Nanobody design against a RelE/ParE family toxin

The target is a type II toxin-antitoxin system RelE/ParE family toxin from Streptomycetaceae, possibly one domain of it: MTAEWYILLEEDTRETRRAEGVELRLHRWTLVATQHIDGDEAQAAAAAEKLALRHAPAVLARHARPGDTPARHAFLTQDGGWVVLVKQRHRECHIRVTTARLIHTQEEKEAPPKSFKEKLRSALEDPQPPEPASRPWKPGGET

The starting nanobody, numbered sequentially along the chain: EVQLVESGGGLVQAGGSLRLSCVASGIGAGFFTAAWYRQPPGNERDWVATIGYRKTEYADSVKGRFTVSRDNAKNTLYLQMNSLEPEDTATYYCWDSSENIWGQGTLVTVSS

A model of the two together, with the target as the first chain:
């Protein structure tokens, strides 16, 4: 089994969600890419540095004009990862770049379909959601 | 060092289809997150579509008509454009996020 080095790229994505007529703005770190590095830890670190210094988030680039240069602050953290702030055209994106080894891979497998009898048994044994309130109160507060 | 070259543009009638290609070449070539943009004559460059690790996104104006895809073995990004409209006339550019580089563009002209 060969240890495989990867670069992990995360971006601070923003989502707008409407709930009951209210607009909510959410911040969410999203793993936007992984990249296999054919090499050792030092080569992975060099590739991560290059990415931290050069990567342009697509969300910012969509508003760029030819010749634009985004503002960039790239920080190397004490644990060896990168945090990058990129700004362009009144928008900003935070980026994280880290190196990692892929330790385990498991492919999805779907279980065989349950038989009718098995489906019925499972339905009868599944926990029900907790009631929002207790049973109707009985007169006299019996216990 | 890394270069992006678009191809497949041309003249097409409204309602027609074209498939654009973007080939990445050079040392370390390959797409990380990739995108298509277009620049209509006399206008600013507009985002068209992005293909990333987990998600593919489209501009509202092209949803359902355009499909972005890629073939990593060939270092090639594709844009399938269907149901073309005159408003789709533009120079189309591909973009690679990791190198923050652009291709030279391929012209698509949609006649009415």
């Amino acid at each position: 089994m060969t240890a495989e080095w990867y670069i992990l790229l995360e971006e601070d994505t923003r989502e707008t969600r409407r709930a009951e007529g209210v607009e909510l703005r959410l911040h969410r770190w999203t793993l936007v890419a992984t990249q296999h590095i054919d090499g050792d830890e030092a080569q992975a670190a060099a590739a991560a540095e290059k990415l931290a210094l050069r990567h342009a988030p697509a969300v910012l680039a969509r508003h760029a004009r030819p010749g634009d240069t985004p503002a960039r602050h790239a920080f190397l953290t004490q644990d060896g990862g990168w945090v990058v702030l990129v700004k362009q055209r009144h928008r900003e994106c935070h980026i994280r770049v880290t190196t990692a080894r892929l330790i385990h891979t498991q492919e999805e497998k779907e279980a065989p379909p349950k038989s009718f009898k098995e489906k019925l048994r499972s339905a009868l044994e599944d926990p029900q959601p907790p009631e929002p309130a207790s049973r109707p109160w009985k007169p006299g507060g019996e216990t | 060092e890394v270069q992006l070259v678009e191809s497949g543009g041309g003249l097409v009638q409204a309602g027609g289809s074209l498939r654009l290609s973007c080939v990445a070449s050079g040392i370390g070539a390959g797409f990380f997150t990739a995108a298509w943009y277009r620049q209509p004559p006399g206008n600013e460059r507009d985002w068209v579509a992005t293909i990333g690790y987990r998600k593919t996104e489209y501009a509202d104006s092209v949803k359902g008509r355009f499909t972005v895809s890629r073939d990593n073995a060939k270092n090639t990004l594709y844009l399938q454009m269907n149901s073309l409209e005159p408003e789709d006339t533009a120079t189309y550019y591909c973009w690679d996020s990791s190198e923050n580089i652009w291709g030279q563009g391929t012209l698509v002209t949609v006649s009415s």

All structures here are computed, as is every verdict on whether a change helps, hurts or preserves binding; nothing is measured.

1. The first mutant changes the nanobody's Phe32 to Tyr and Thr33 to Ser in CDR1, Tyr53 to Leu in CDR2, and Ser97 to Asp in CDR3. Predicted affinity is lower than for the starting design, which remains the reference. Neither sequence docks reliably, so contacts cannot explain the difference.

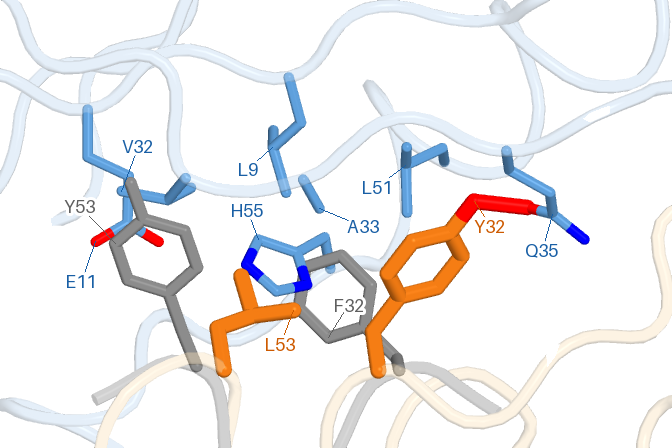
Tyr53 to Leu and Phe32 to Tyr near the target's Val32, Ala33, Gln35 and Leu51, with the old binder laid onto the new pose and, as in all close-ups, old side chains gray, new ones orange and target residues blue. Each close-up shows one of several predicted models, with close polar atoms joined by dashes; the text goes by what most predictions agree on, which may be fewer bonds.

2. Changing Ser97 to Glu and Glu99 to Trp, both in CDR3, gives a mutant that is inferior by the score. Its placement on the target is still too uncertain to interpret, and the starting design stays.

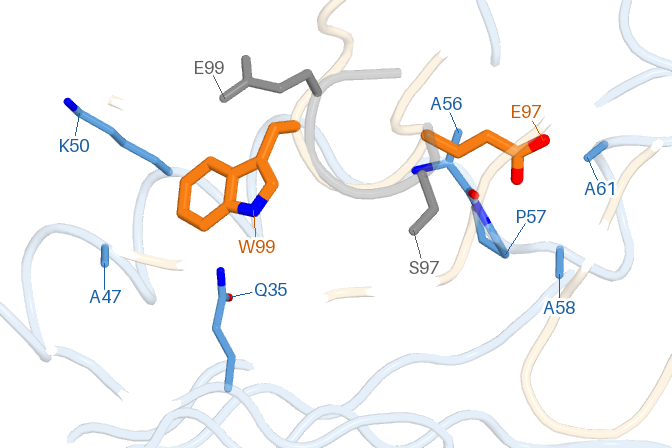
Ser97 to Glu and Glu99 to Trp, with the target's Lys50, Ala56, Pro57 and Ala58.

3. This mutant combines Phe32 to Ile, Tyr53 to Asn, Arg54 to Trp and Ser97 to Gly. Predicted binding is stronger, and it becomes the reference. A credible binding mode now appears. Ile32 rests against the target's Gln35 and Leu51, and Trp54 covers Leu31 and Val32 on a target strand. Asn53 touches Ala33 on that strand and hydrogen-bonds to Thr34, including its backbone. Gly97 pairs backbone to backbone with the target's loop residue Ala56. Nonpolar cover beside a polar anchor plausibly suits the strand, but no single replacement can take the credit.

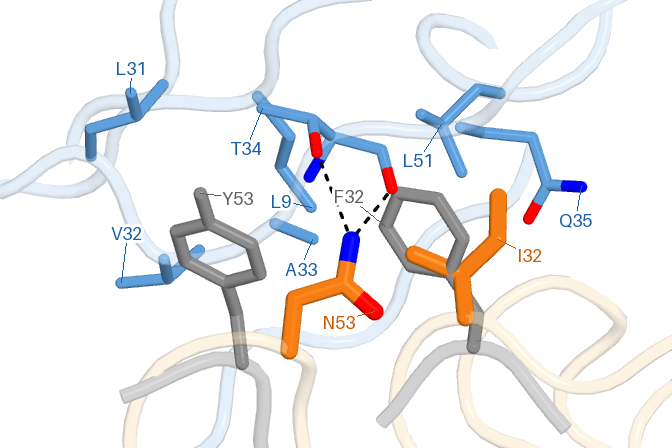
Tyr53 to Asn and Phe32 to Ile, with the target's Ala33, Thr34, Gln35 and Leu51.

4. Next come Asn53 to Arg and, in CDR3, Trp95 to Tyr, Ser98 to Thr and Glu99 to Leu. Predicted affinity is lower, so mutant 3 stays. The model no longer settles on a binding mode. In the reference, Asn53 bonds to the target's Thr34, Trp95 lies against its Ala56 and Ala61, and Glu99 forms salt bridges with its helical Lys50 and Arg54. Leucine cannot pair with those charges, although any of the replacements could be responsible.

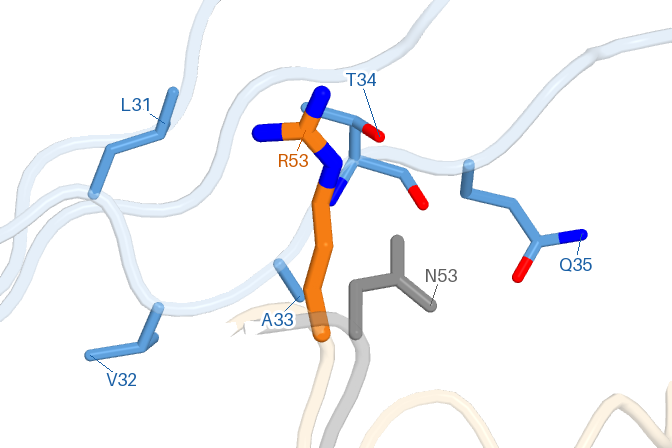
Asn53 to Arg beside the target's Ala33 and Thr34, with the mutant laid onto the earlier design's pose.

5. Two CDR2 replacements, Thr50 to Leu and Asn53 to Gln, make a mutant that is superior by the score, and both are kept. Thr50 has no consistent partner, whereas Leu50 reaches Ala58 on a target helix. Gln53 preserves the amide's contacts with the target's Ala33 and Thr34. The nanobody also shifts, and its Glu57 gains a salt bridge to the target's Arg62. The benefit may come from the added packing, the new placement or both.

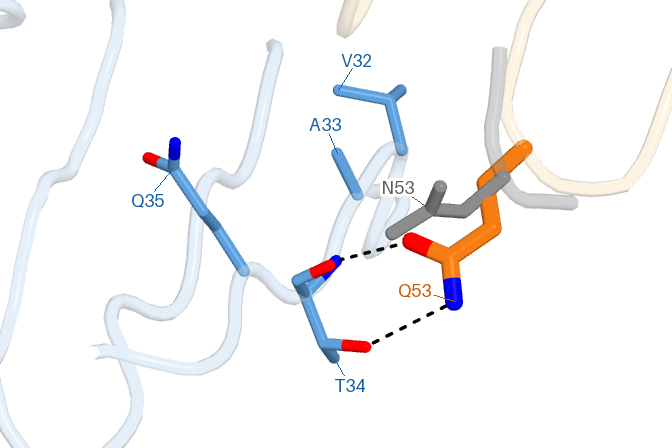
Asn53 to Gln, with the target's Val32, Ala33, Thr34 and Gln35.

6. With Trp95 to Phe alone, predicted affinity is higher, giving a new reference. The smaller ring trades the target's Ala56 for Ala64 while still touching Ala61. The nanobody's framework Tyr37 gains hydrogen bonds to the target backbone at Arg62, His63 and Ala64, although Gly97 loses a bond to the target's His55 and Asn100 stops packing against its Ala56. Perhaps removing bulk lets the end of the helix settle closer to the framework.

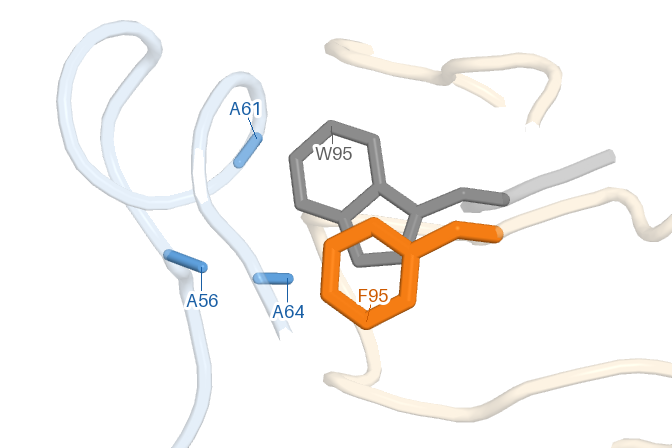
Trp95 to Phe, with the target's Ala56, Ala61 and Ala64.

7. This mutant changes Thr33 to Leu, Gly97 to Ser and Asn100 to Gln. Predicted binding is stronger, and all three carry forward. Thr33 only grazes the target, while Leu33 nestles against its His55, Pro57, Ala58 and Ala61, a largely nonpolar patch suited to leucine. Ser97 keeps the backbone pairing with the target's Ala56 and adds a side-chain bond to that backbone. Ser98 now hydrogen-bonds to and packs against the target's His55, while Leu50 and Phe95 give up its Ala61. Position 100 remains peripheral, so 33 and 97 are the likelier contributors.

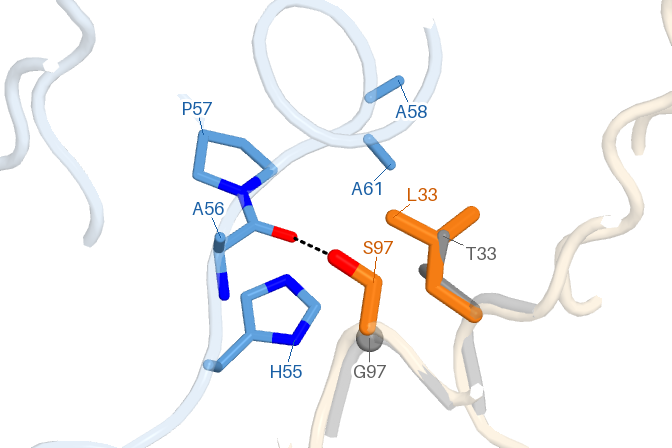
Thr33 to Leu and Gly97 to Ser, with the target's His55, Ala56, Pro57, Ala58 and Ala61.

8. For Ile32 to Ser, Ser97 to Asn and Ser98 to Trp together, predicted affinity is much lower, and mutant 7 remains the reference. The nanobody moves. Ser32 bonds to the target's Gln35 but leaves Leu51, Asn97 bonds to its His55 instead of Ala56, and Trp98 lies against its Ile7 and Gln35. Leu33 loses most of its patch, a cost the new contacts apparently cannot repay.

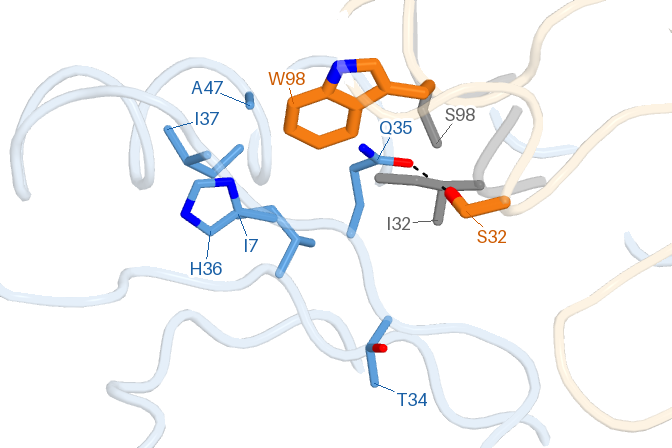
Ser98 to Trp and Ile32 to Ser near the target's Ile7 and Gln35, with the old binder laid onto the new pose.

9. A mutant with Ile32 to Phe, Leu33 to Pro and Ser97 to Gly is inferior by the score and is dropped. Phe32 gains the target's Ala33 and a backbone bond to His55 but loses Leu51. The shorter Pro33 keeps only the target's Ala58 and Ala61, Gly97 lacks the hydroxyl that bonds to its Ala56, and Ser98 lets go of its His55. A looser hold on this loop may outweigh the contacts gained at nanobody positions 50, 95 and 100.

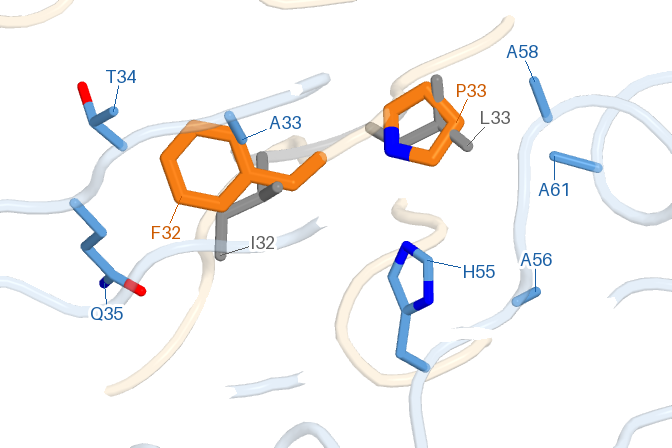
Ile32 to Phe and Leu33 to Pro, with the target's Ala33, Gln35, His55, Ala58 and Ala61.

10. Three conservative replacements follow: Ile32 to Leu, Glu57 to Asp and Gln100 to Asn. Predicted binding is much weaker, so none is kept. Leu32 retains isoleucine's partners and adds the target's Ala33, Asp57 still pairs with its Arg62, and Asn100 stays marginal. Leu33 loses the target's Ala61 and Ser98 its packing on His55, but these modest changes do not explain so large a drop.

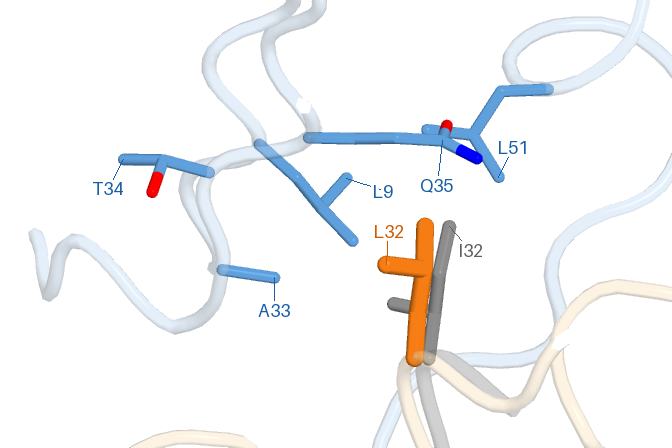
Ile32 to Leu, with the target's Ala33, Gln35 and Leu51.

11. Phe95 to Asp, on its own, is far inferior by the score, and the reference stands. A ring resting on the target's Ala64 gives way to a carboxylate, and the complex can no longer be placed with confidence. The likely problem is losing nonpolar bulk while putting a charge against an alanine-rich surface.

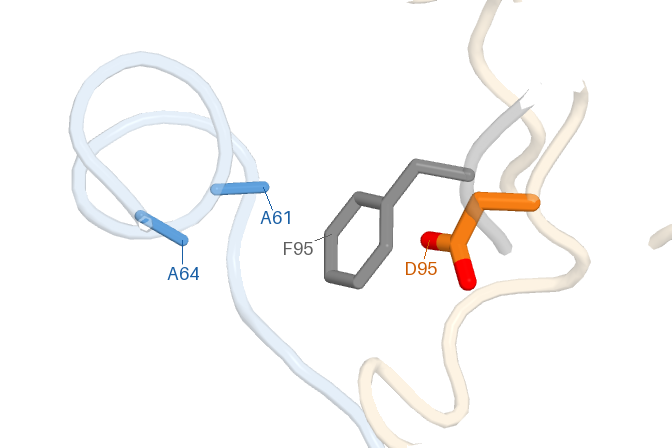
Phe95 to Asp, with the target's Ala61 and Ala64.

12. After Glu57 to Trp, predicted affinity is about the same, and the reference keeps Glu. The salt bridge to the target's Arg62 disappears, but the indole lies against that arginine and Ala58, and Leu50 regains the target's Ala61. Packing seems able to stand in for the charge pair.

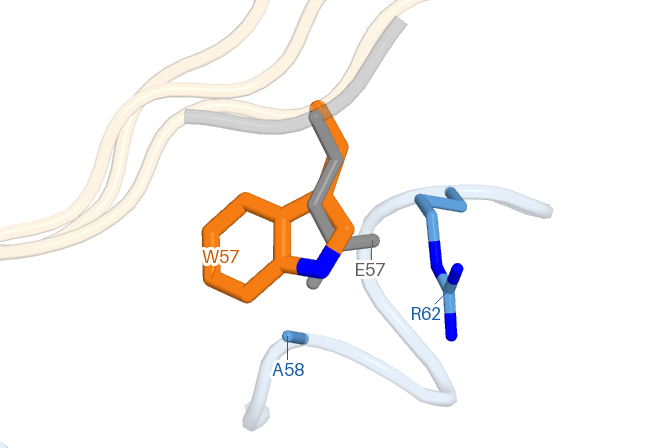
Glu57 to Trp, with the target's Ala58 and Arg62.

13. With Leu50 to Val, Glu57 to Lys and Ser97 to Arg, predicted binding is much weaker, and the mutant is set aside. Val50 keeps leucine's partners, but Lys57 brings a positive charge close to the target's Arg62. Arg97 retains the bonds to the target's Ala56, forms a salt bridge with its Glu11 and spreads over His55, Ala58 and Ala61. Meanwhile Leu33 loses the target's Pro57 and Ala58, and Ile32 its Leu51. Repulsion and crowding of CDR1 are both plausible causes.

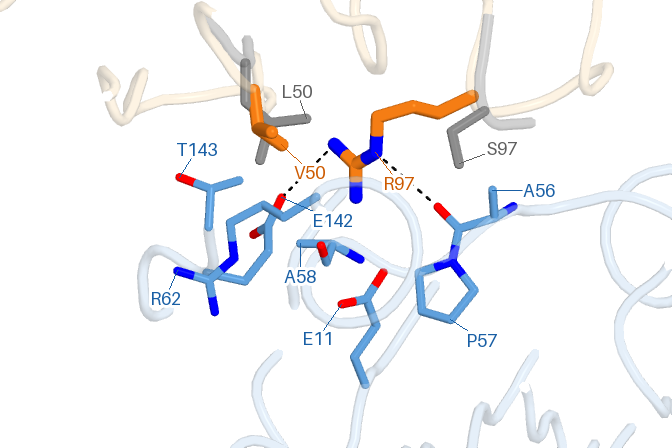
Ser97 to Arg and Leu50 to Val, with the target's Glu11, Ala56, Ala58 and Arg62.

14. This mutant carries Leu33 to Phe, Trp54 to Ile, Ser97 to Met and Ser98 to Arg. Its predicted affinity is much lower, leaving the reference unchanged. Phe33 moves toward the target's Leu9, Val32 and Ala33, while Met97 takes over its Ala58 and Ala61. Ile54 reaches only Val32 of the strand that tryptophan covers, and Arg98 exchanges the target's His55 for Leu51. Tyr37 also loses its bonds to the target's Arg62 and His63, so the damage looks widely spread.

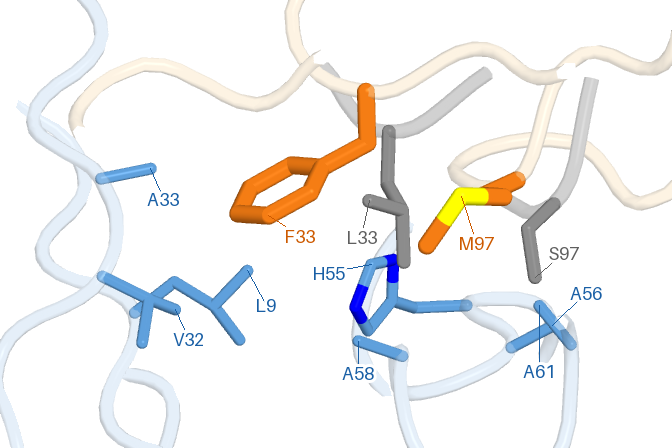
Leu33 to Phe and Ser97 to Met, with the target's Leu9, Val32, His55, Ala56, Ala58 and Ala61.

15. The single replacement Ser97 to Asn proves far inferior by the score, so serine stays. Backbone pairing with the target's Ala56 survives, but the side-chain bond does not. Asn97 instead touches the target's Ala61, which Leu33 loses, and Tyr37 drops its bond to the target's His63. This suggests a tight site where even a modestly larger side chain disturbs its neighbors.

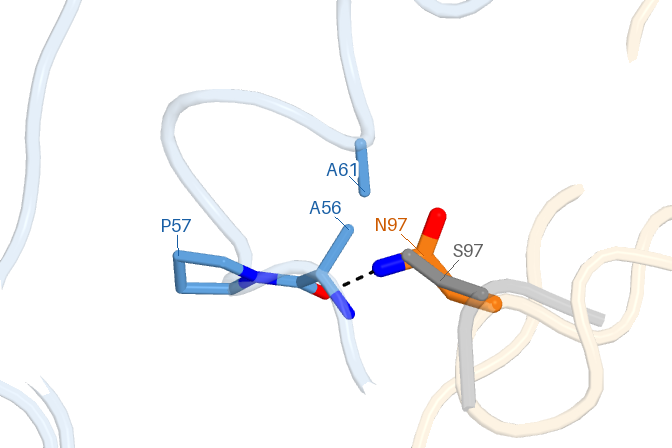
Ser97 to Asn, with the target's Ala56, Pro57 and Ala61.

16. Changing Leu33 to Tyr and Ser98 to Val leaves predicted binding essentially unchanged, and the reference is retained. Tyr33 keeps the target's His55, Pro57 and Ala58, gives up Ala61, touches Val32 and hydrogen-bonds to Glu11. Val98 swaps the target's His55 for Leu51, while Ile32 picks up its Ala33 and His55. Ser97 loses its side-chain bond to the target's Ala56. Gains and losses appear to cancel.

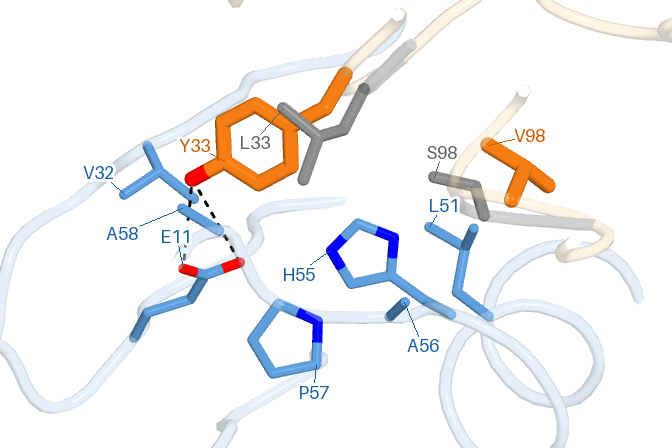
Leu33 to Tyr and Ser98 to Val, with the target's Glu11, Val32, Leu51, His55, Pro57 and Ala58.

17. For Leu50 to Ala, Ser97 to Glu and Ser98 to Met, predicted affinity is much lower, and the mutant is discarded. The nanobody shifts, bringing its framework Glu44 and Asp46 against the target's Pro66. Ala50 only brushes the target's Ala58. Glu97 bonds to the target's His55 and Ala56 but loses the backbone-to-backbone pairing, and Met98 lies on its Ala33, Gln35 and Leu51. Ile32 loses that Leu51, and Leu33 loses His55 and Pro57, so the longer CDR3 side chains may be displacing CDR1.

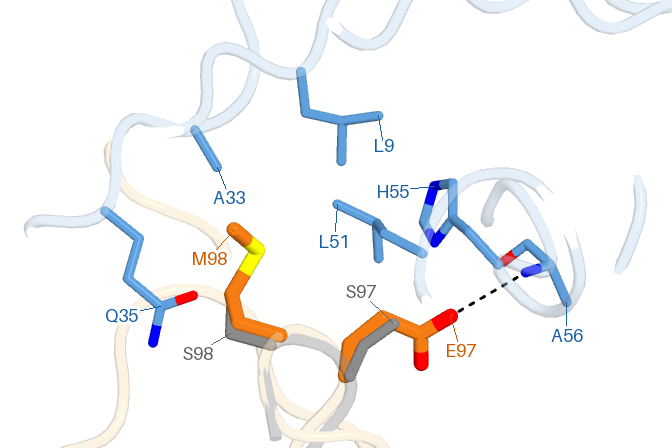
Ser97 to Glu and Ser98 to Met near the target's Gln35, Leu51, His55 and Ala56, with the old binder laid onto the new pose.

The best design overall is mutant 7, with a confidently modelled interface and much stronger predicted binding than the start: EVQLVESGGGLVQAGGSLRLSCVASGIGAGFILAAWYRQPPGNERDWVALIGQWKTEYADSVKGRFTVSRDNAKNTLYLQMNSLEPEDTATYYCFDSSEQIWGQGTLVTVSS

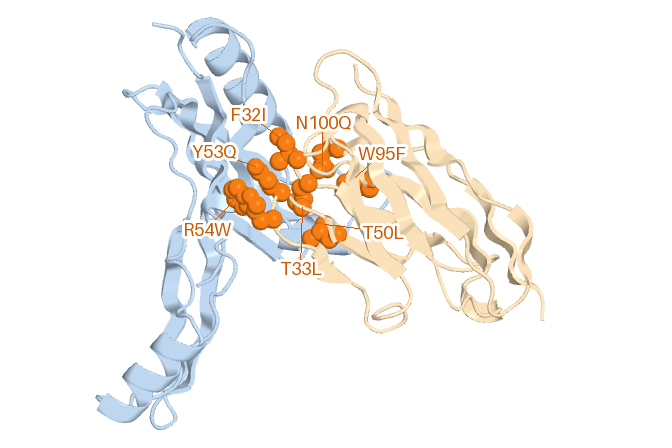
The whole final complex, with the target pale blue, the binder pale orange and side chains that differ from the start as orange spheres.

The predictions favor a binder that covers the target's strand from Leu31 to Gln35 together with the helices and loops from Lys50 to Pro66. On the strand, the nanobody uses a large aromatic at 54, an amide at 53 to bond with the target's Thr34, and Ile32 to span its Gln35 and Leu51. Around the target's Pro57 and Ala58, nonpolar bulk at nanobody positions 33 and 50 is favored: leucine serves at both, and Tyr33 is tolerated alongside Val98. Most of these preferences come from combined replacements and remain inferences.

The firmest evidence concerns nanobody positions 95 and 97. At 95 the predictions favor Phe over Trp, and strongly over Asp. At 97 they favor a small residue whose backbone pairs with the target's Ala56, with Ser in the best design. Nearby, Ser98 engages the target's His55 and Glu99 pairs with its Lys50 and Arg54. Position 57 accepts either Glu or Trp against the target's Arg62. Framework Tyr37, Arg45, Trp47 and Trp102 complete the interface along the target's Ala61 to Pro66, though none is tested by replacement.

The things to avoid are Asp at 95 and anything larger than serine at 97. Less certainly, the predictions also disfavor a positive charge at 57, long side chains at 98, and changes that pull CDR1 off the target's Leu51 and its His55 to Ala58 patch.